A binder for this DUF4296 domain-containing protein from Flavobacteriales has to solve a problem of mixed chemistry. The site is largely helical, with aromatic and aliphatic side chains lying among amides and charges, so a partner must cover the oily patches without stranding the polar groups beside them.

The target sequence is: MKRLVFFGLILTACNSKEKPDVLPEEKMLLLMEEIYLIENHYQMTFGSPSVYKSTLDSSYQLILKENGVTQKQYEESFSYYASQPEIILNLQERLIERLNRKRVGL

The starting design, a 65-residue minibinder, is: NKKELVKKIAKLMVKLKKKYSNSKNAQIAKSAAKIVYRELKEILGIDDDDDEEEFEEELEEALEQ

The two are predicted to dock like this:
Amino acid sequence: MKRLVFFGLILTACNSKEKPDVLPEEKMLLLMEEIYLIENHYQMTFGSPSVYKSTLDSSYQLILKENGVTQKQYEESFSYYASQPEIILNLQERLIERLNRKRVGL
Amino acid sequence: NKKELVKKIAKLMVKLKKKYSNSKNAQIAKSAAKIVYRELKEILGIDDDDDEEEFEEELEEALEQ
């Protein structure tokens, strides 16, 4: 009887199919907030996006890394939510409200 | 179609900014709309800077009646 050998394989298979490519909305909202703050900082400091694009890209990578999110996960999640007009609009409205509250505390 | 999605998002972001155009959140809404539009184009591999300038002009002109 080889029943013990199959237990390990079952656990492995379950893990491999639980790789969500889409971040939860709350995580997505927090990332969008951090990205807004850094891009707004560079725009106010340097003016033209062409001047700071390289530095902005580095900051994006740092933000994603510090949040435990790969660039692939972020891009796939962003495209997913953007393809759903009601959801992306709701995320943007929630972002605007959060940013307004944070500006008071800055 | 990727270009159609970008156009749909552009219209949504103009609508979003118009909603906030007469509030204290107008500048935040404009900046947030620009970021979403530009991120979507970059992720989808659409590199037409002329479309972005046109979007930003339309966004600036969007006002609540």

The binder's first helix lies along target Pro85, Leu89 and Gln92. Its second runs from target Ile96 past Tyr36 to Phe78. Each mutant is made from the best design so far, called the current lead, and is compared with it. None has been made or assayed, so all structures and binding effects are computed.

The first mutant combines L12W and I35T, and predicted binding falls steeply. In the lead, binder Leu12 rests on target Pro85, while binder Ile35 lies against target Tyr36 and Glu39. One replacement adds a bulky ring, and the other trades nonpolar surface for a hydroxyl. The mutant cannot be placed reliably on the target, so neither can be singled out.

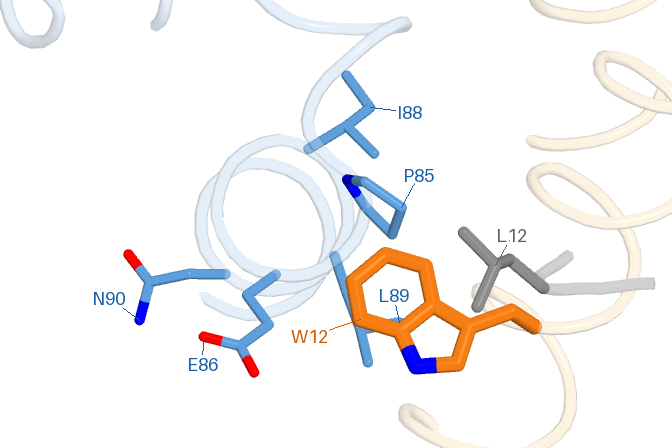
L12W near target Pro85 and Leu89, overlaid on the lead's pose, with the old side chain gray, the new one orange and target residues blue. In every panel, a dashed line is a polar contact in that particular model; a bond that most other predictions lack is treated as absent in the text.

For L12S with I28A, the prediction is much worse binding. Binder Ile28 normally fits among target Tyr36, Ile96, Leu99 and Asn100. Shortening both it and binder Leu12 plausibly removes too much hydrophobic contact, although no dependable pose emerges to show this.

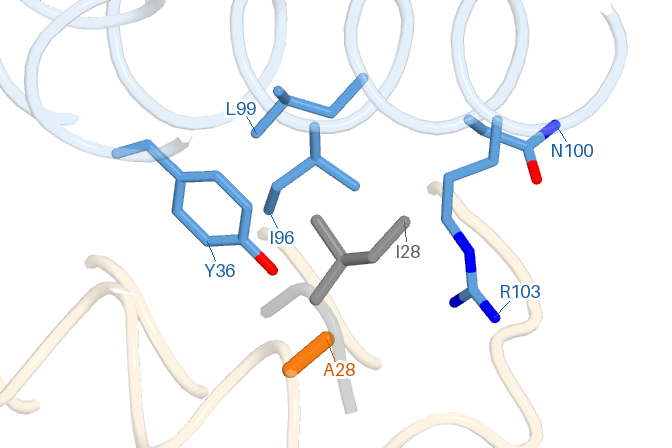
I28A among target Tyr36, Ile96, Leu99 and Asn100, overlaid on the lead's pose.

Following K8A and L16M, the target is expected to be bound far less well. In the lead, binder Lys8 leans on target Pro85, and binder Leu16 spans target Leu89, Gln92 and Ile96. Alanine has less reach and methionine more flexibility, but the placement is again too uncertain to supply a cause.

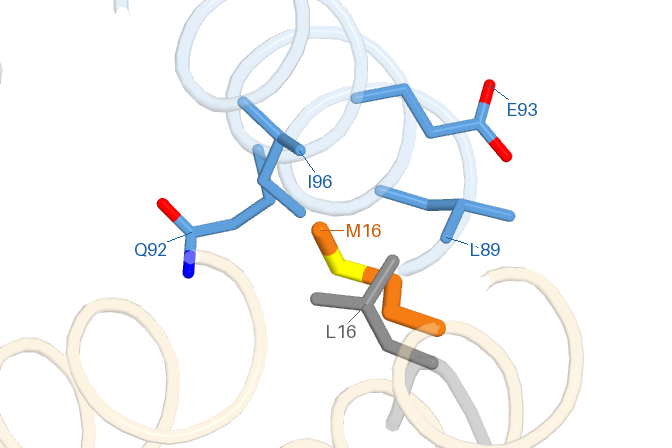
L16M beside target Leu89, Gln92, Glu93 and Ile96.

With N25L and E39Q, predicted binding moves upward. Binder Leu25 meets target Ile96 and Asn100 as the asparagine did, but offers a nonpolar surface. Binder Gln39 stays against target Tyr60, Tyr74 and Phe78, keeping the hydrogen bond to Tyr74 while losing that to Tyr60. A neutral amide probably costs less to bury among these rings than a carboxylate, though either replacement could account for the gain. Both are carried forward in the new lead.

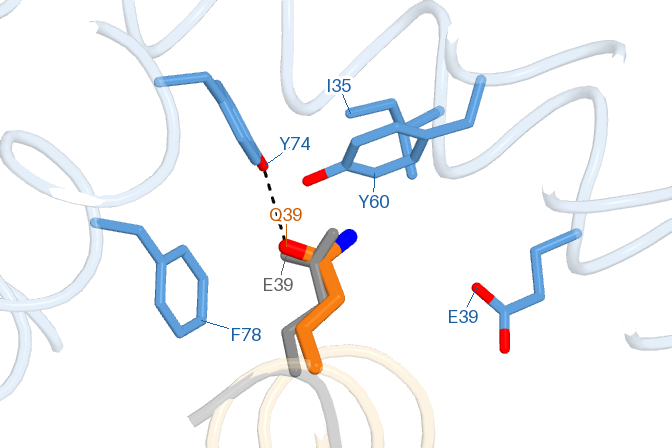
E39Q with target Tyr60, Tyr74 and Phe78.

The forecast for Y20F with I35F is weaker binding. Binder Phe20 keeps the tyrosine's contact with target Ile96. Binder Phe35 leaves target Glu39 and reaches in toward target Met32, Ile35 and Leu95, still touching Tyr36. Meanwhile binder Ile28 loses target Tyr36 and binder Leu16 loses target Ile96, suggesting that the ring is accommodated at its neighbors' expense.

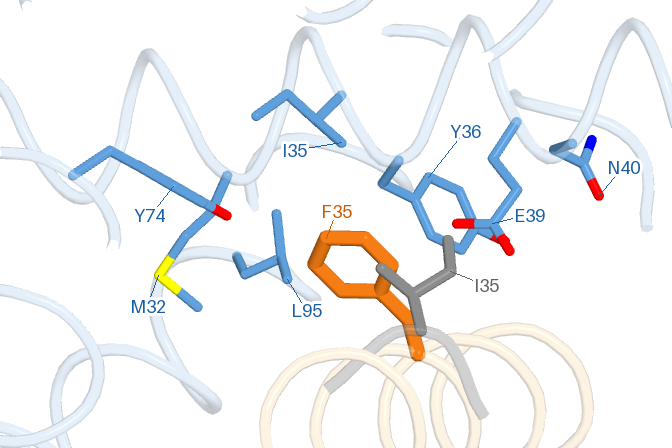
I35F among target Met32, Ile35, Tyr36 and Leu95.

After A32T, A33S, E42K and I43V, the modelled binding is poorer. The new hydroxyls at binder 32 and 33 both hydrogen-bond to target Gln92. Binder Lys42 pairs with target Asp57 where glutamate paired with Lys53, and binder Val43 retains target Glu75 and Phe78. However, binder Met13, Leu16 and Ile28 each give up packing, which may outweigh the added polar bonds.

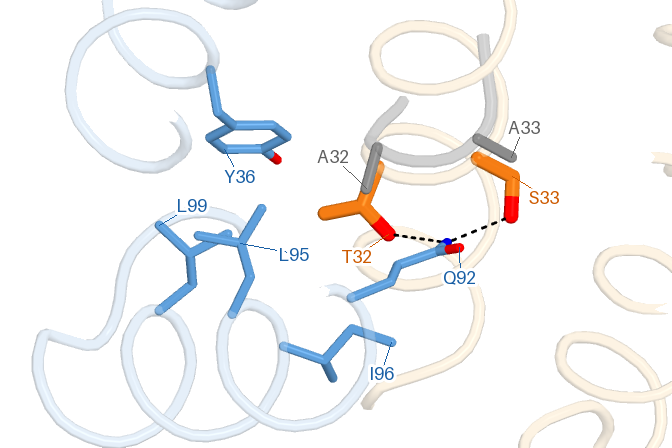
A32T and A33S near target Tyr36, Gln92, Leu95 and Ile96.

L12E with A32S sends predicted binding sharply downward. Binder Ser32 adds a side-chain hydrogen bond to target Gln92. Binder Glu12 keeps target Pro85 but loses Leu89, which the leucine touches in the current lead. These modest changes do not readily explain so large a drop.

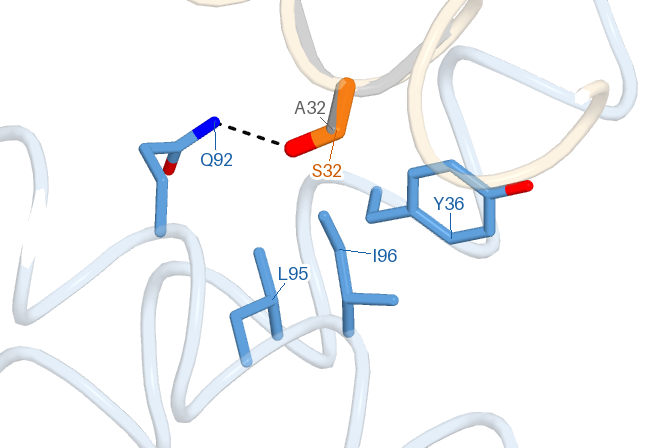
A32S beside target Tyr36 and Gln92.

For L12I, K24Q, Q27E and E42K together, the prediction is essentially no difference. Binder Ile12 preserves the packing on target Pro85 and Leu89, and binder 24 and 27 have little target contact before or after. Binder Lys42 again switches the salt bridge from target Lys53 to Asp57. With opposite charges so close together, this spot seems able to accept either sign. The lead is retained.

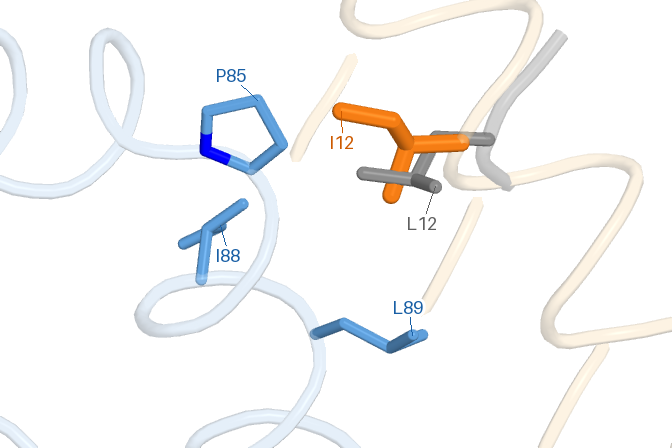
L12I against target Pro85, Ile88 and Leu89.

Following L16M and I35F, weaker binding is expected. Binder Met16 exchanges target Ile96 for Glu93, and binder Phe35 again extends toward target Met32 and Leu95. Binder Ile28 and Ala32 both come away from target Tyr36, reinforcing the suspicion that a ring at 35 unsettles the helix.

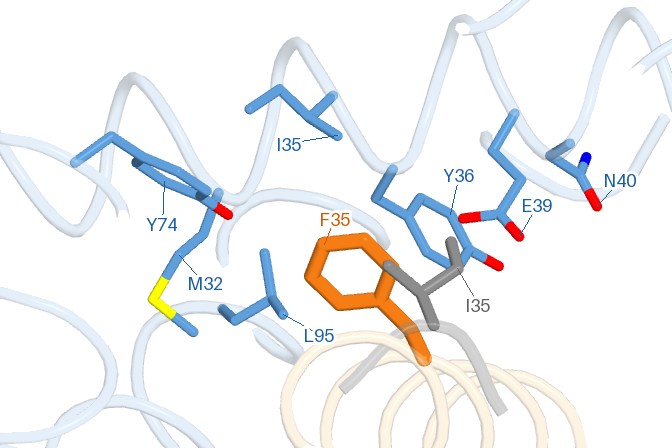
I35F with target Met32, Tyr36, Glu39 and Leu95.

With I9L, L16Y, L25A and A33L, predicted binding drops a long way. Binder Leu9 touches target Leu89 instead of Ala82, and binder Tyr16 keeps only target Ile96. Binder Ala25 merely grazes target Asn100, while binder Leu33 presses on target Gln92. The first helix appears to shift, since binder Leu12 loses target Pro85 and binder Lys19 loses its salt bridge to target Glu93.

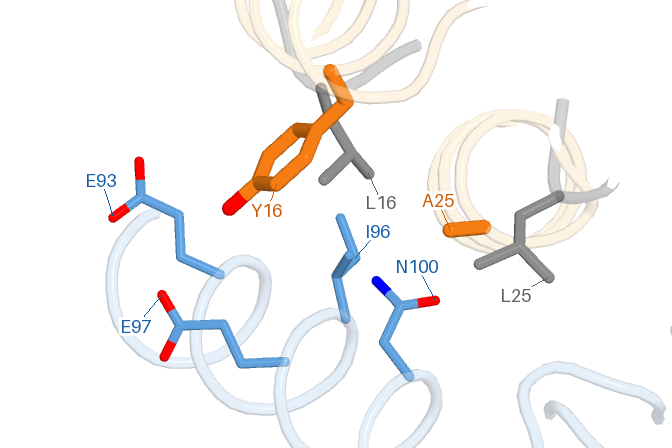
L16Y and L25A near target Glu93, Ile96 and Asn100, with the old binder overlaid on the new pose.

The forecast for Q27E, A33V, I35Y and L44A is much worse binding. Binder 27, 33 and 44 are marginal contacts at most in both designs. Binder Tyr35 occupies the same recess as phenylalanine and adds a hydrogen bond to target Tyr74. Once more binder Ile28 and Ala32 lose target Tyr36, a disturbance the new bond apparently cannot repay.

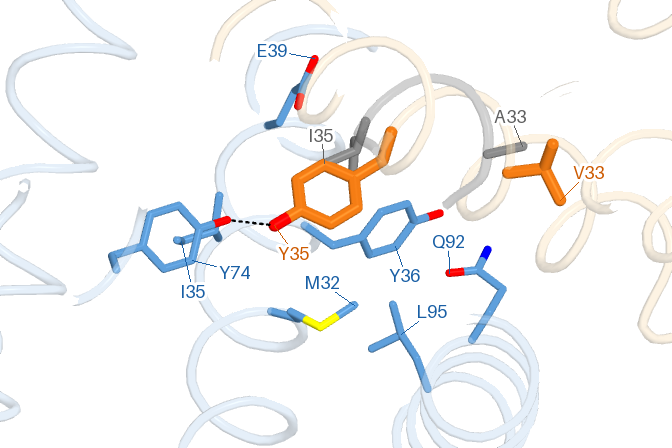
I35Y and A33V near target Met32, Tyr36, Tyr74 and Gln92.

After L12E, Y20N, A32S and A33T, the target is predicted to be bound better. Binder Glu12 now lies on target Leu89 and releases Pro85, and binder Ser32 hydrogen-bonds to target Gln92, which binder Thr33 only brushes. Binder Asn20 gives up target Ile96, as do binder Leu16 and Leu25. In exchange, binder Leu5 and Ile9 settle on target Pro85, with Ile9 also reaching Ile88.

All four replacements pass into the new lead. Because L12E and A32S fared badly as a pair in the same parent, the difference lies with Y20N, A33T or both, perhaps because they let the first helix reseat itself.

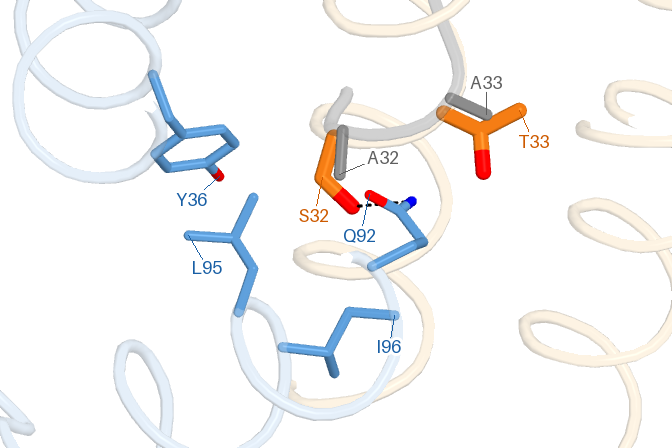
A32S and A33T near target Tyr36, Gln92 and Ile96.

E12K, M13F, L16Q and S32N together lower predicted binding greatly. Binder Lys12 stays on target Leu89, and binder Phe13 spreads from target Gln92 onto Leu89, Glu93 and Ile96. But binder Gln16 lets go of target Gln92 and Glu93, and binder Asn32 lacks the serine's hydrogen bond to Gln92. With binder Ala29 also leaving target Ile96, the losses presumably exceed what the ring adds.

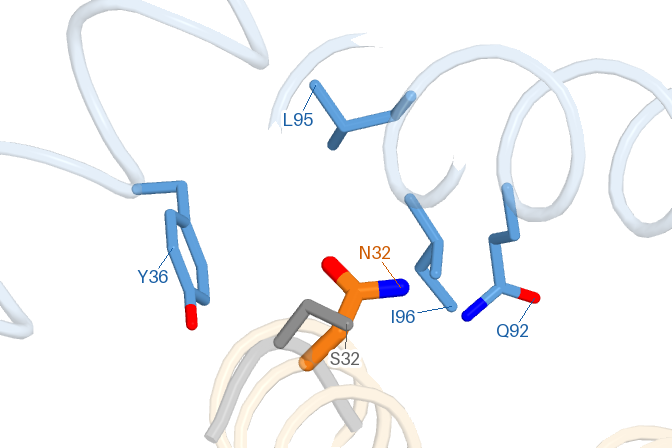
S32N beside target Tyr36 and Gln92.

For S31V, V36S, Q39Y and E42Q, the prediction is far weaker binding. Binder Val31 cannot make the serine's hydrogen bond to target Tyr36. Binder Tyr39 packs among the target's aromatic rings but forfeits the bond to Tyr74, and binder Gln42 abandons the salt bridge to target Lys53. Binder Ser36 gains a bond to target Gln92, seemingly too little to compensate.

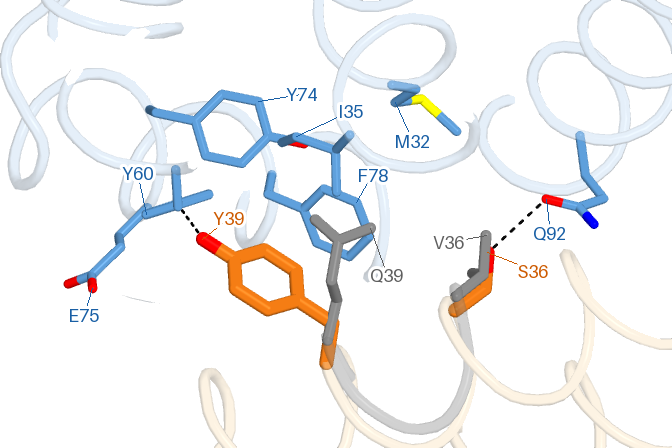
Q39Y and V36S near target Tyr60, Tyr74, Phe78 and Gln92.

Following T33Q, K34N, I35D and V36H, binding is expected to be much poorer, and no reliable pose is found. Of these binder positions, only 35 packs firmly in the lead, against target Tyr36, Glu39 and Asn40. Aspartate there would put a negative charge beside target Glu39, and histidine at binder 36 might crowd target Phe78, but both explanations are conjecture.

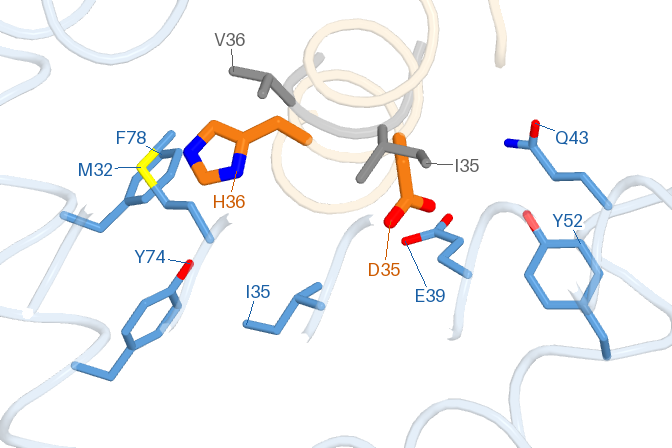
V36H and I35D near target Met32, Glu39 and Phe78, overlaid on the lead's pose.

With R38N and L40V, predicted binding declines steeply. Binder Arg38 lies along target Glu39 and forms a salt bridge with it, whereas the short, neutral asparagine makes no lasting contact. Binder Val40 still touches target Phe78. The lost ion pair is the likelier cause, though it is not tested alone.

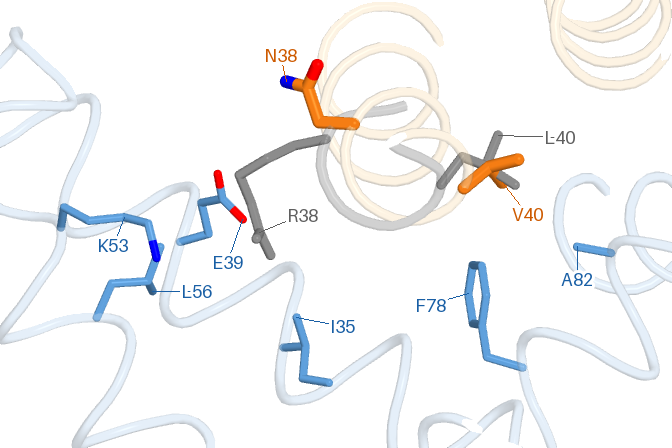
R38N and L40V near target Glu39, Phe78 and Ala82.

The forecast for K24G with I35F is worse binding. Glycine removes the positive charge that binder Lys24 holds near target Arg103, but it is also a poor helix former. Binder Phe35 again trades target Glu39, and here Asn40, for the recess by Met32 and Leu95. Every mutant with a ring at this position has fallen behind, albeit always alongside other replacements.

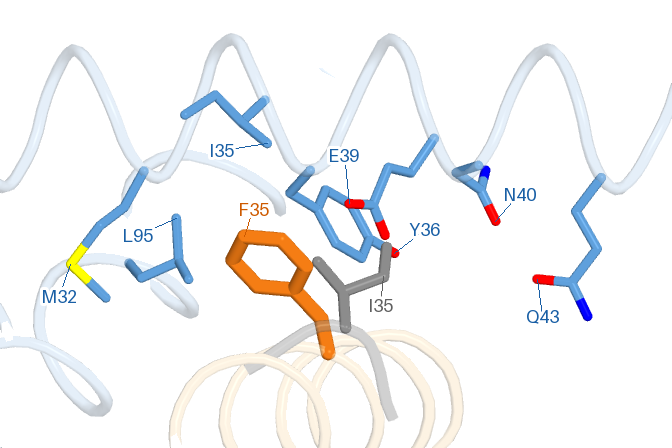
I35F among target Met32, Tyr36, Glu39, Asn40 and Leu95.

After L16M and N20F, the target is predicted to be bound about as well as by the current lead. Binder Met16 adds target Leu89 to the leucine's contacts with Gln92 and Glu93, and binder Phe20 restores contact with target Ile96. The extra packing brings no evident benefit, and neither replacement is kept.

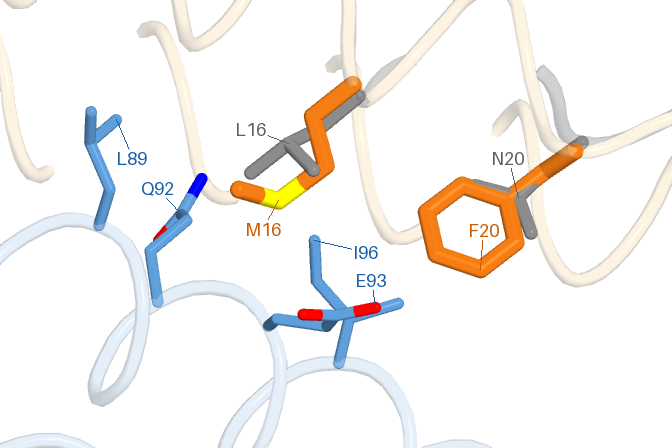
L16M and N20F beside target Leu89, Gln92, Glu93 and Ile96.

The best design overall therefore carries L12E, Y20N, N25L, A32S, A33T and E39Q. Its interface is modelled with confidence, and it is predicted to bind better than the starting design.

Its sequence is: NKKELVKKIAKEMVKLKKKNSNSKLAQIAKSSTKIVYRQLKEILGIDDDDDEEEFEEELEEALEQ

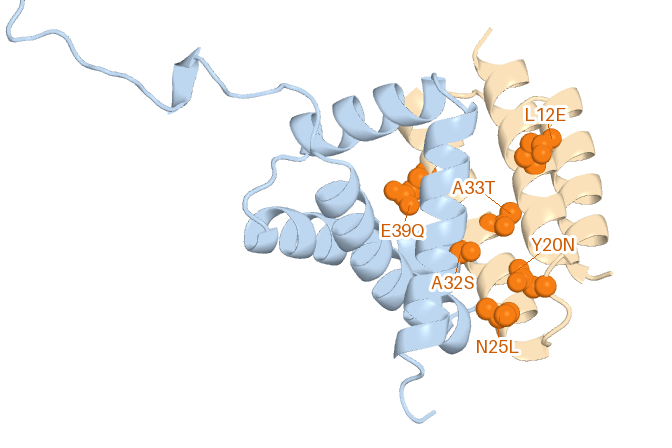
The whole final complex, with the target pale blue, the binder pale orange and side chains that differ from the start as orange spheres.

The predictions favor aliphatic side chains over this target's hydrophobic patches: binder Leu5 and Ile9 at target Pro85, binder Ile28 at target Ile96 and Leu99, binder Ile35 at target Tyr36, and binder Leu40 and Ile43 at target Phe78. Between these, they favor well-placed polar groups: serines at binder 31 and 32 for target Tyr36 and Gln92, a neutral amide at binder 39 for target Tyr74, and arginine at binder 38 for target Glu39. Binder 42 appears to accept either charge, and binder 16 can be leucine or methionine in the final setting, while the value of glutamate at binder 12 depends on the accompanying replacements.

The predictions argue against aromatic or polar residues at binder 35, against shortening the aliphatic anchors, and against removing established polar partners. Since replacements were always tried in groups, these preferences are inferences. Above all, the predictions favor keeping both helices seated over adding local contacts that dislodge their neighbors.